The target is a probable inosine/xanthosine triphosphatase from bacteria.

Target sequence: MKKLIFSVGTRNQIKIKAVSSIVKEYWPKAEVVSVEISSRASTQPKTNKETKNGAITRAKKSLEQHKEADYGVGLESGIEFREDGLWTFGWVAIINRNGIMGLAKTIEFRLPDKMADLIRGGVEQGQADAIVFKRSDRGEKEGTVGLLTKGKVKRAEAFSQAVIFALVPFLNSKYYD

Starting minibinder: MLRKMLQRLLDLLAKYAFSDDEEDRREFLEEAREIIKEFKQEMKTVNDSKEEKEQMLRILKLIEEIVEDYEEELREEEQ

Structure prediction before any mutation:
Amino acid sequence: MKKLIFSVGTRNQIKIKAVSSIVKEYWPKAEVVSVEISSRASTQPKTNKETKNGAITRAKKSLEQHKEADYGVGLESGIEFREDGLWTFGWVAIINRNGIMGLAKTIEFRLPDKMADLIRGGVEQGQADAIVFKRSDRGEKEGTVGLLTKGKVKRAEAFSQAVIFALVPFLNSKYYD
Amino acid sequence: MLRKMLQRLLDLLAKYAFSDDEEDRREFLEEAREIIKEFKQEMKTVNDSKEEKEQMLRILKLIEEIVEDYEEELREEEQ
């Protein structure tokens, strides 16, 4: 009766829920604990590479901070200016104590040009969301993803898919080193 | 100068977006309109590059569109 422990390097409840819901589908008795990662210099990564590395760092640090954990999990949201506009995505990193790491990216998509202009002008993304989207449109939808997909995809669901794919090496260890 | 005016405008829009009070929201938009008017006067006299002026004007145009949308929202609530 081995209970797997997943240490998640965030206090963000949406991200914690995404991890907890998925790992408990594979391991119903799994325990998910959250730890705060000390990072006050950056609000949100602005490149794909920075976002990926942020997730990896959070996964490694969460595993280091919780000695009883079997896995460290890091989730990081990011944006990136490209030739055709501003894109948003997330990364998930999962690492075990042997150093084996699973990595996955959420589906990415282009944000509205109005948001890109505001962020290029120095507005924080959270404020840009509030400014661009009408109050009536922001109703009960979860975050920017939920609003822009008209409720078809919630932020937790987008990260949950990435968690599933980040788990692939651990679900299929005979095919992965 | 002009960049500080743009930042104040964005702050006012954020205050509007997070406020539930109609009187406060109306006051934020009224102040925004005053700053937009001043911004346009100051723009006529600045010696910034063409690229800098175009960038600031794009941001100002976006702010004006948002202010107009917010003003329409308030008018609809008053019905």
């Amino acid at each position: 009766m081995k209970k797997l422990i997943f240490s998640v390097g965030t206090r963000n409840q949406i991200k914690i829920k995404a991890v907890s819901s998925i790992v408990k589908e594979y391991w119903p008795k799994a325990e998910v604990v959250s730890v705060e990662i000390s990072s006050r210099a950056s609000t949100q990564p602005k490149t794909n590479k920075e976002t990926k590395n942020g997730a990896i760092t959070r996964a490694k640090k969460s595993l280091e901070q919780h000695k009883e954990a079997d896995y460290g999990v890091g989730l990081e949201s990011g944006i990136e200016f490209r030739e055709d506009g501003l894109w948003t995505f997330g990364w998930v990193a999962i690492i075990n104590r042997n150093g084996i790491m699973g990595l996955a990216k959420t589906i990415e998509f282009r944000l509205p040009d109005k948001m890109a202009d505001l962020i290029r002008g120095g507005v924080e993304q959270g404020q840009a969301d509030a400014i661009v989207f009408k109050r009536s449109d922001r109703g009960e939808k979860e975050g920017t993803v939920g609003l822009l997909t008209k409720g078809k995809v919630k932020r937790a669901e987008a990260f949950s898919q990435a968690v599933i794919f980040a788990l692939v090496p651990f679900l299929n260890s005979k095919y992965y080193d | 100068m002009l960049r500080k005016m743009l930042q104040r405008l964005l702050d006012l829009l954020a205050k509007y977006a997070f406020s539930d009070d109609e009187e406060d929201r109306r006051e934020f938009l009224e102040e925004a309109r005053e700053i937009i008017k001043e911004f346009k006067q100051e723009m006529k006299t600045v010696n910034d590059s063409k690229e800098e002026k175009e960038q600031m004007l794009r941001i100002l145009k976006l702010i004006e569109e948002i202010v107009e949308d917010y003003e329409e929202e308030l008018r609809e609530e008053e019905q």

Every structure and outcome here comes from computer prediction, and none has been measured in an experiment.

## Mutant 1

In the binder, F18 on helix 1 rests against target A130, and R25 on helix 2 sits near the target's similarly charged R135. What do F18->R and R25->T do?

Prediction: The mutant ranks about level with the parent sequence, which is kept. R18 only grazes target K141. T25 hydrogen-bonds to R135 and binder E73 pairs with it, but binder Y16, A17 and D20 lose their bonds to that arginine. Gains and losses may cancel.

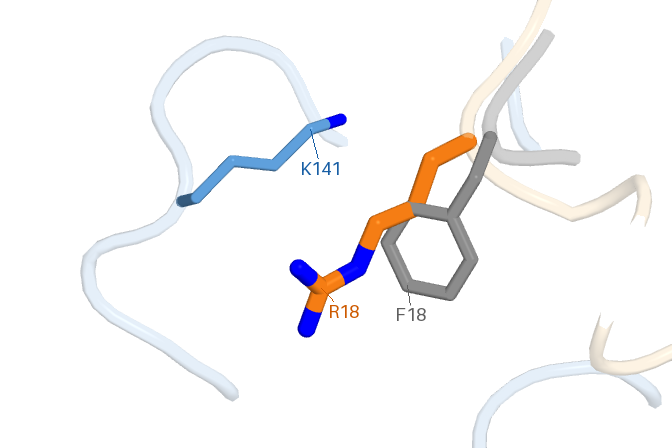
F18->R near target K141, with the old binder overlaid on the new pose, the old side chain gray, the new one orange and target residues blue. Dashes in these pictures mark polar contacts in a single prediction; the text counts only contacts that most of the models share.

## Mutant 2

Binder S19, in the loop after helix 1, bonds through its backbone to target R135. How does S19->W fare alongside F18->W and R25->P?

Prediction: It ranks lower and is dropped. The binder finds no reliable placement, so new contacts cannot be read. Two bulky rings may crowd the interface, or proline may disrupt helix 2.

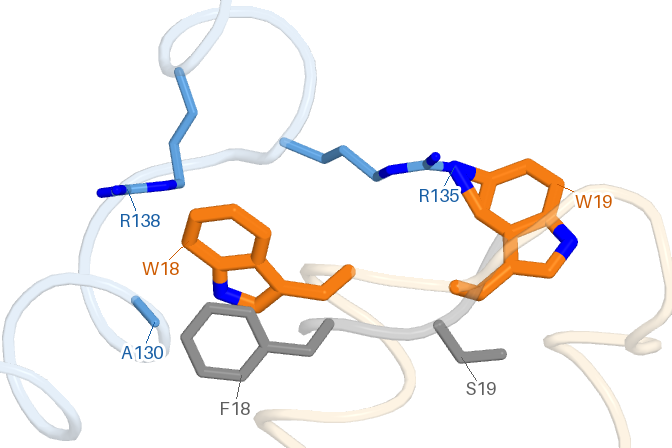
F18->W and S19->W with target A130, R135 and R138.

## Mutant 3

Binder A17 touches target A130, and its backbone bonds to target R135 and R138. The binder's loop residue D20 forms a salt bridge with R135. What follows from A17->R, F18->H and D20->N?

Prediction: This is expected to be a weaker binder, with an uncertain pose, and the parent sequence stays. Adding positive charge and removing negative charge beside two target arginines is a plausible cause.

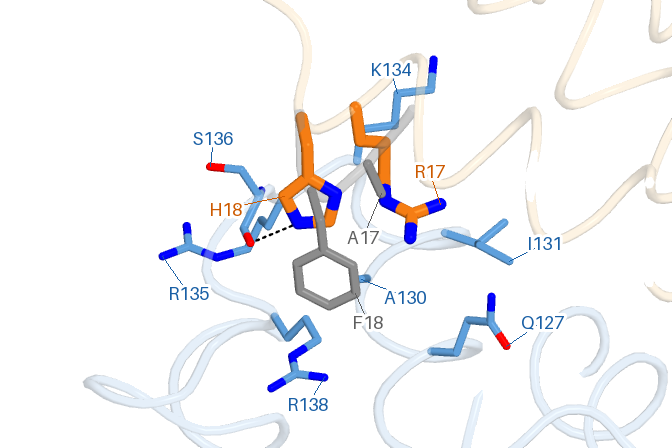
A17->R and F18->H with target residues including A130, R135 and R138.

## Mutant 4

On binder helix 3, L62 lies against target K114, D117 and L118, while I66 meets target I131. What about L62->K with I66->L?

Prediction: The pair scores below the parent sequence and is discarded. No dependable pose emerges. Lysine may be a poor neighbor for target L118 and K114, though the reshaped side chain at 66 could also contribute.

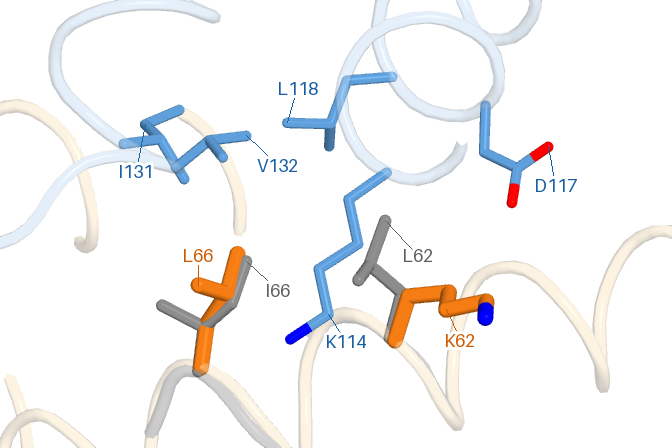
L62->K and I66->L overlaid on the earlier pose, with target K114, D117, L118, I131 and V132.

## Mutant 5

Binder L10, on helix 1, contacts target V123. What happens when L10->I joins F18->K and I66->T, at the positions facing target A130 and I131?

Prediction: Predicted affinity holds roughly steady, and the parent sequence remains. In a shifted pose, I10 reaches target V123, Q127 and I131, and binder Q7 and D11 hydrogen-bond to Q127. T66 still touches I131 and bonds to its backbone. Losing the contact at 18 and the hydrogen bonds from binder Y16 and Y70 may offset these gains.

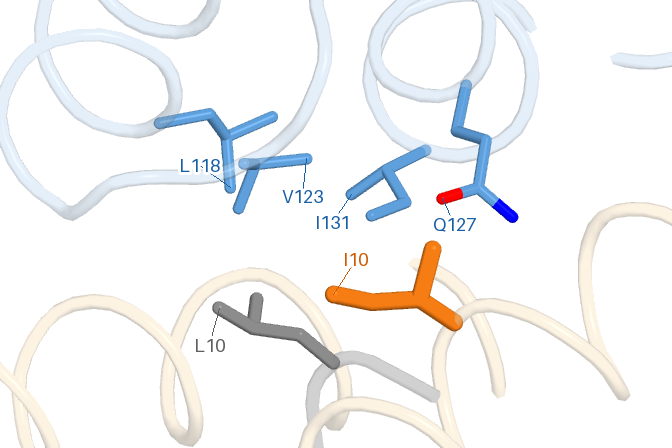
L10->I with target L118, V123, Q127 and I131.

## Mutant 6

Binder A17 sits against target A130, whereas D69 on helix 3 has no lasting target contact. What is the effect of A17->Y and D69->W?

Prediction: Predicted affinity falls, and neither swap is kept. The complex cannot be modelled with confidence. As with arginine earlier, a large residue at 17 may lack room, but neither was tried alone.

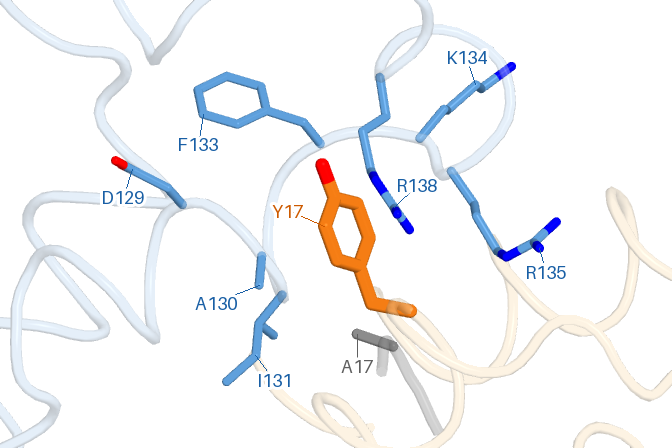
A17->Y with target residues including A130, I131, K134 and R135.

## Mutant 7

Neither L6 on binder helix 1 nor Q55 on helix 3 touches the target consistently. Do L6->V and Q55->L matter?

Prediction: The mutant is expected to be a much stronger binder and becomes the parent sequence. L55 packs against target R120, while V6 just brushes target G121. Binder R3 now hydrogen-bonds to the backbone of R120, L10 reaches G121, and R58 forms a salt bridge with target D117. Leucine probably covers the nonpolar stem of the arginine and helps seat the neighboring residues, although V6 may share the credit.

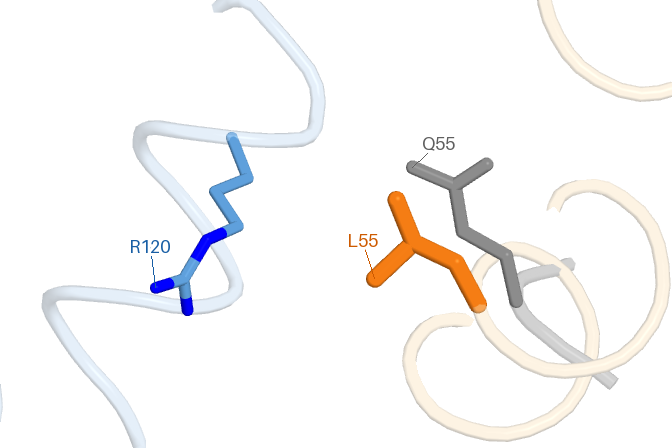
Q55->L beside target R120.

## Mutant 8

Binder L10 now touches target G121 and V123, and Y16 on helix 1 bonds through its backbone to target R135. Where do L10->V and Y16->E lead?

Prediction: The mutant ranks higher, and both swaps are carried forward. The pose shifts, setting V10 against target V123, Q127 and I131, while E16 has no stable partner. Binder R3 adds a bond to the G121 backbone and Q7 bonds to Q127, though A14 and A17 lose packing. The shorter valine may let helix 1 settle closer. Yet isoleucine made the same contacts in mutant 5 without a net gain, so they are not a full explanation.

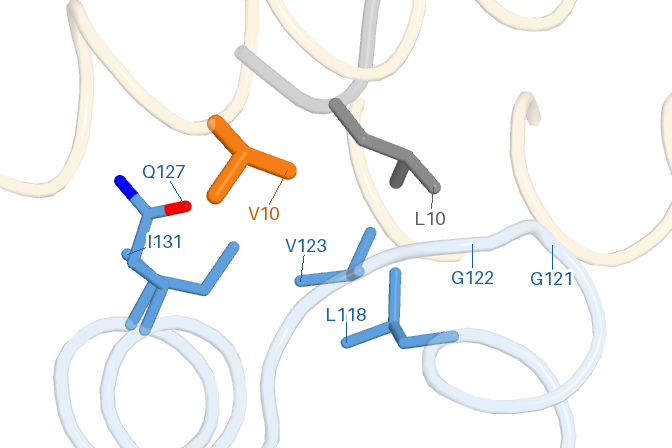
L10->V with target residues including G121, V123, Q127 and I131.

## Mutant 9

Binder V10 nestles among target V123, Q127 and I131, and F18 still meets target A130. What changes with V10->T and F18->I?

Prediction: The ranking barely moves, so the parent sequence stands. Threonine, shaped much like valine, keeps all three contacts and adds a hydrogen bond to Q127. I18 loses touch with the target. Either both changes are minor or they balance.

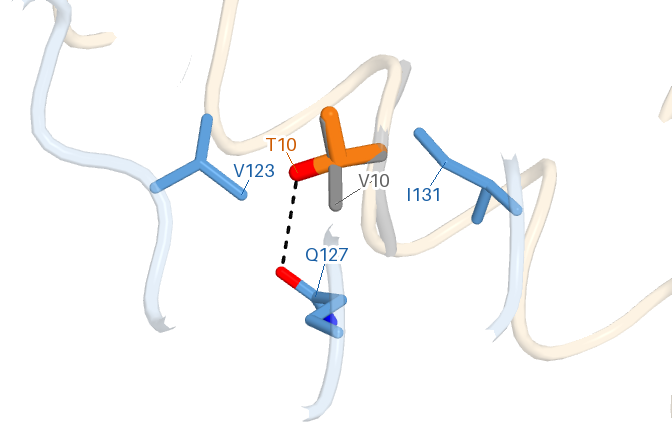
V10->T with target V123, Q127 and I131.

## Mutant 10

Binder L55 lies across target D117 and R120, while S19 no longer has a regular contact. How do S19->N and L55->S compare?

Prediction: Predicted affinity drops sharply, and the mutant is set aside. Neither new residue engages the target. Binder R3 loses its bond to R120, and R58 its salt bridge to D117. Since position 19 is idle before and after, the likelier cause is that small, polar serine cannot replace leucine's packing.

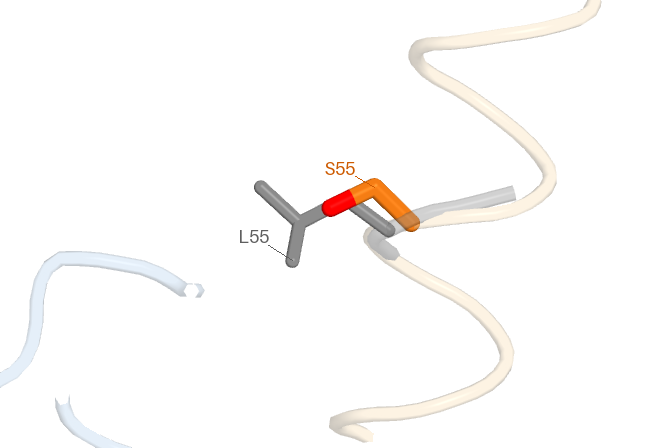
L55->S, with the old binder overlaid on the new pose and no target residue near enough to draw.

## Mutant 11

A14 on binder helix 1 skims target I131. R58 on helix 3 forms a salt bridge with target D117 but also lies near the positive R120. What comes of A14->L and R58->Y?

Prediction: This mutant scores below the parent sequence and is not kept. L14 gains packing on target Q127 and I131, and Y58 hydrogen-bonds to D117. However, the salt bridge is gone, as are the bonds from binder R3 to R120 and D11 to Q127. Those polar links may be worth more than the added packing.

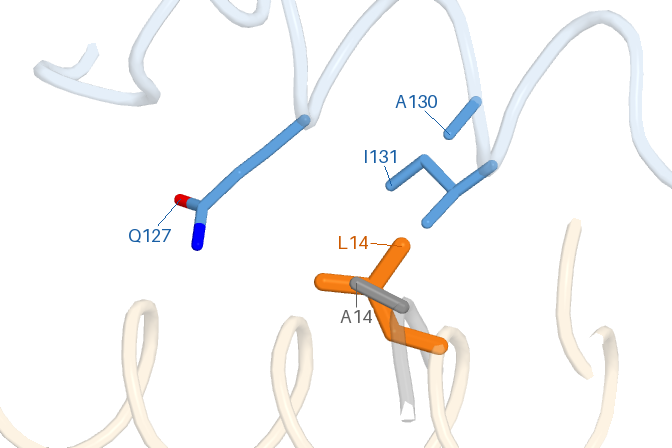
A14->L with target Q127, A130 and I131.

## Mutant 12

Besides A14's light touch on target I131, binder L62 contacts target K114 and L118, and Y70 on helix 3 hydrogen-bonds to the I131 backbone. What do A14->Y, L62->I and Y70->F bring?

Prediction: Predicted affinity rises, making this the new parent sequence. Y14 packs against target Q127 and A130, and I62 keeps leucine's partners. F70 gives up the hydrogen bond but lies against target I131 and K134, while binder I66 also reaches target V132. Broader nonpolar coverage probably helps, though no single swap can be credited.

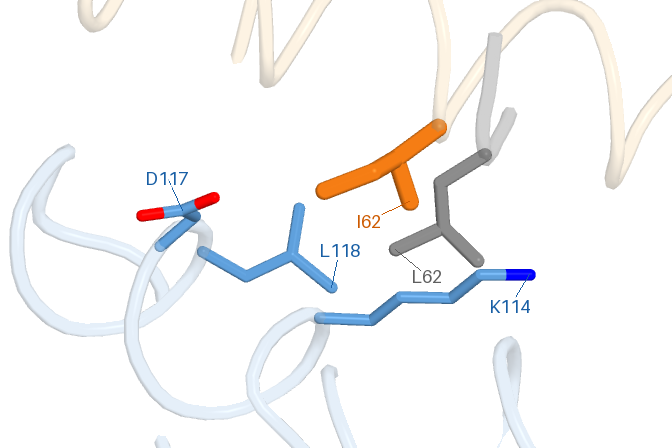
L62->I with target K114, D117 and L118.

## Mutant 13

R3 on binder helix 1 bonds to the backbone of target R120 and G121. Binder L55 covers target D117 and R120, and I62 meets target K114 and L118. What is the result of R3->Y, L55->I and I62->A?

Prediction: The mutant ranks lower, leaving the parent sequence in place. Y3 touches G121 without either hydrogen bond, I55 keeps only R120, and A62 keeps only K114. Each swap gives up something, so the cost may be shared.

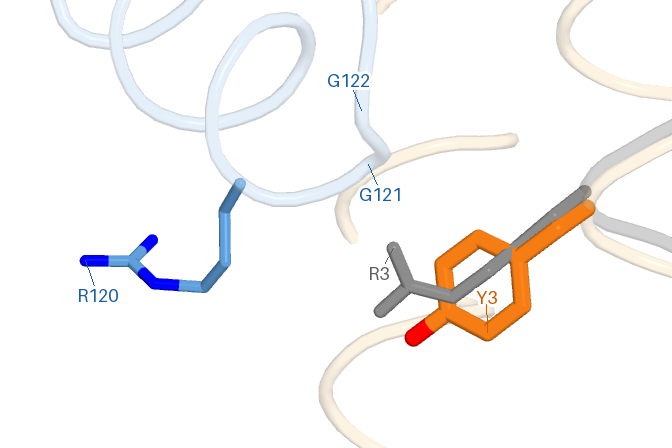
R3->Y with target R120, G121 and G122.

## Mutant 14

Binder L13 on helix 1 contacts target I131, as does F70, which also meets target K134. How do L13->V and F70->M fare with L55->A, opposite target D117 and R120?

Prediction: A much weaker binder is expected, and the swaps are dropped. V13 still reaches I131, but M70 only grazes K134 and A55 loses contact. Binder R3 loses its R120 bond, and a salt bridge that the parent sequence makes between E16 and K134 disappears. The resemblance to mutant 10 suggests that 55 needs more than a small side chain, though losing the ring at 70 may add to the cost.

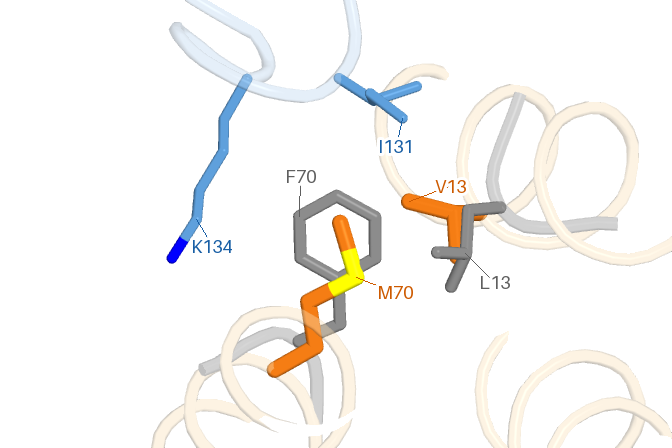
F70->M and L13->V with target I131 and K134.

## Mutant 15

Binder I59 on helix 3 packs against target D117 and L118, close to where R3 and L55 hold target R120. What happens with R3->Y, L55->W and I59->F?

Prediction: The mutant scores far below the parent sequence and is rejected. W55 bonds to the D117 backbone and touches target R120 and G121, but F59 keeps only L118 and Y3 has no lasting contact. Binder Q7 and D11 lose target Q127, and E16 loses target K134. The larger rings may push helix 1 out of position.

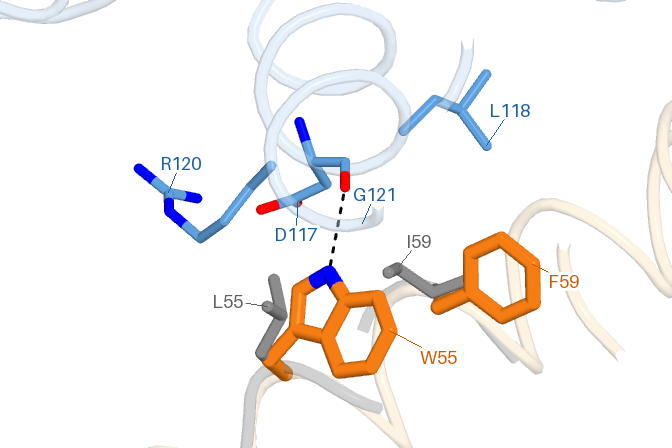
L55->W and I59->F with target D117, L118, R120 and G121.

## What the predictions favor

The best design is mutant 12, which carries L6->V, L10->V, A14->Y, Y16->E, Q55->L, L62->I and Y70->F. It ranks far above the start, and its interface is modelled with confidence.

Final sequence: MLRKMVQRLVDLLYKEAFSDDEEDRREFLEEAREIIKEFKQEMKTVNDSKEEKELMLRILKIIEEIVEDFEEELREEEQ

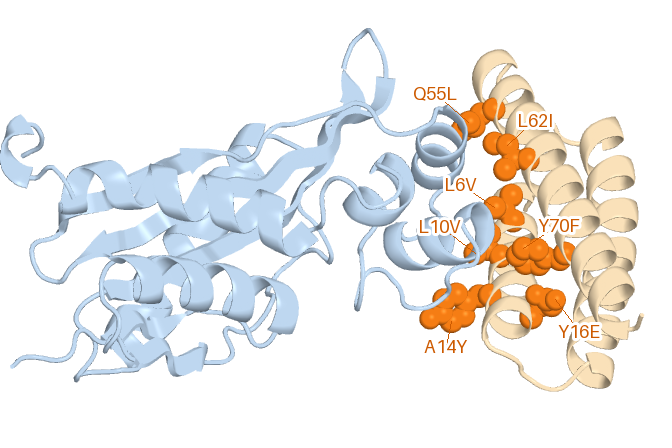
The final complex, with the target pale blue, the binder pale orange and side chains that differ from the start as orange spheres.

On binder helix 3, the predictions favor leucine at 55 against target D117 and R120, aliphatic residues at 59 and 62 over L118, isoleucine at 66 against I131 and V132, and phenylalanine at 70 against I131 and K134. On helix 1, they favor a compact branched residue at 10, valine or threonine, facing target V123, Q127 and I131, with leucine at 13 on I131 and tyrosine at 14 over Q127 and A130.

Polar links surround this packing. Binder R3 bonds to the backbone of target R120 and G121, Q7 and D11 bond to Q127, and salt bridges join binder R58 to target D117, E65 to K114, and E16 and E73 to K134. Position 18 appears fairly tolerant.

The clearest thing to avoid is a small side chain at 55. Mutants that replace R3 or R58 with tyrosine, enlarge 17, put lysine or alanine at 62, or place rings at both 55 and 59 also rank lower. Each of these swaps came with others, so their individual effects remain inferences.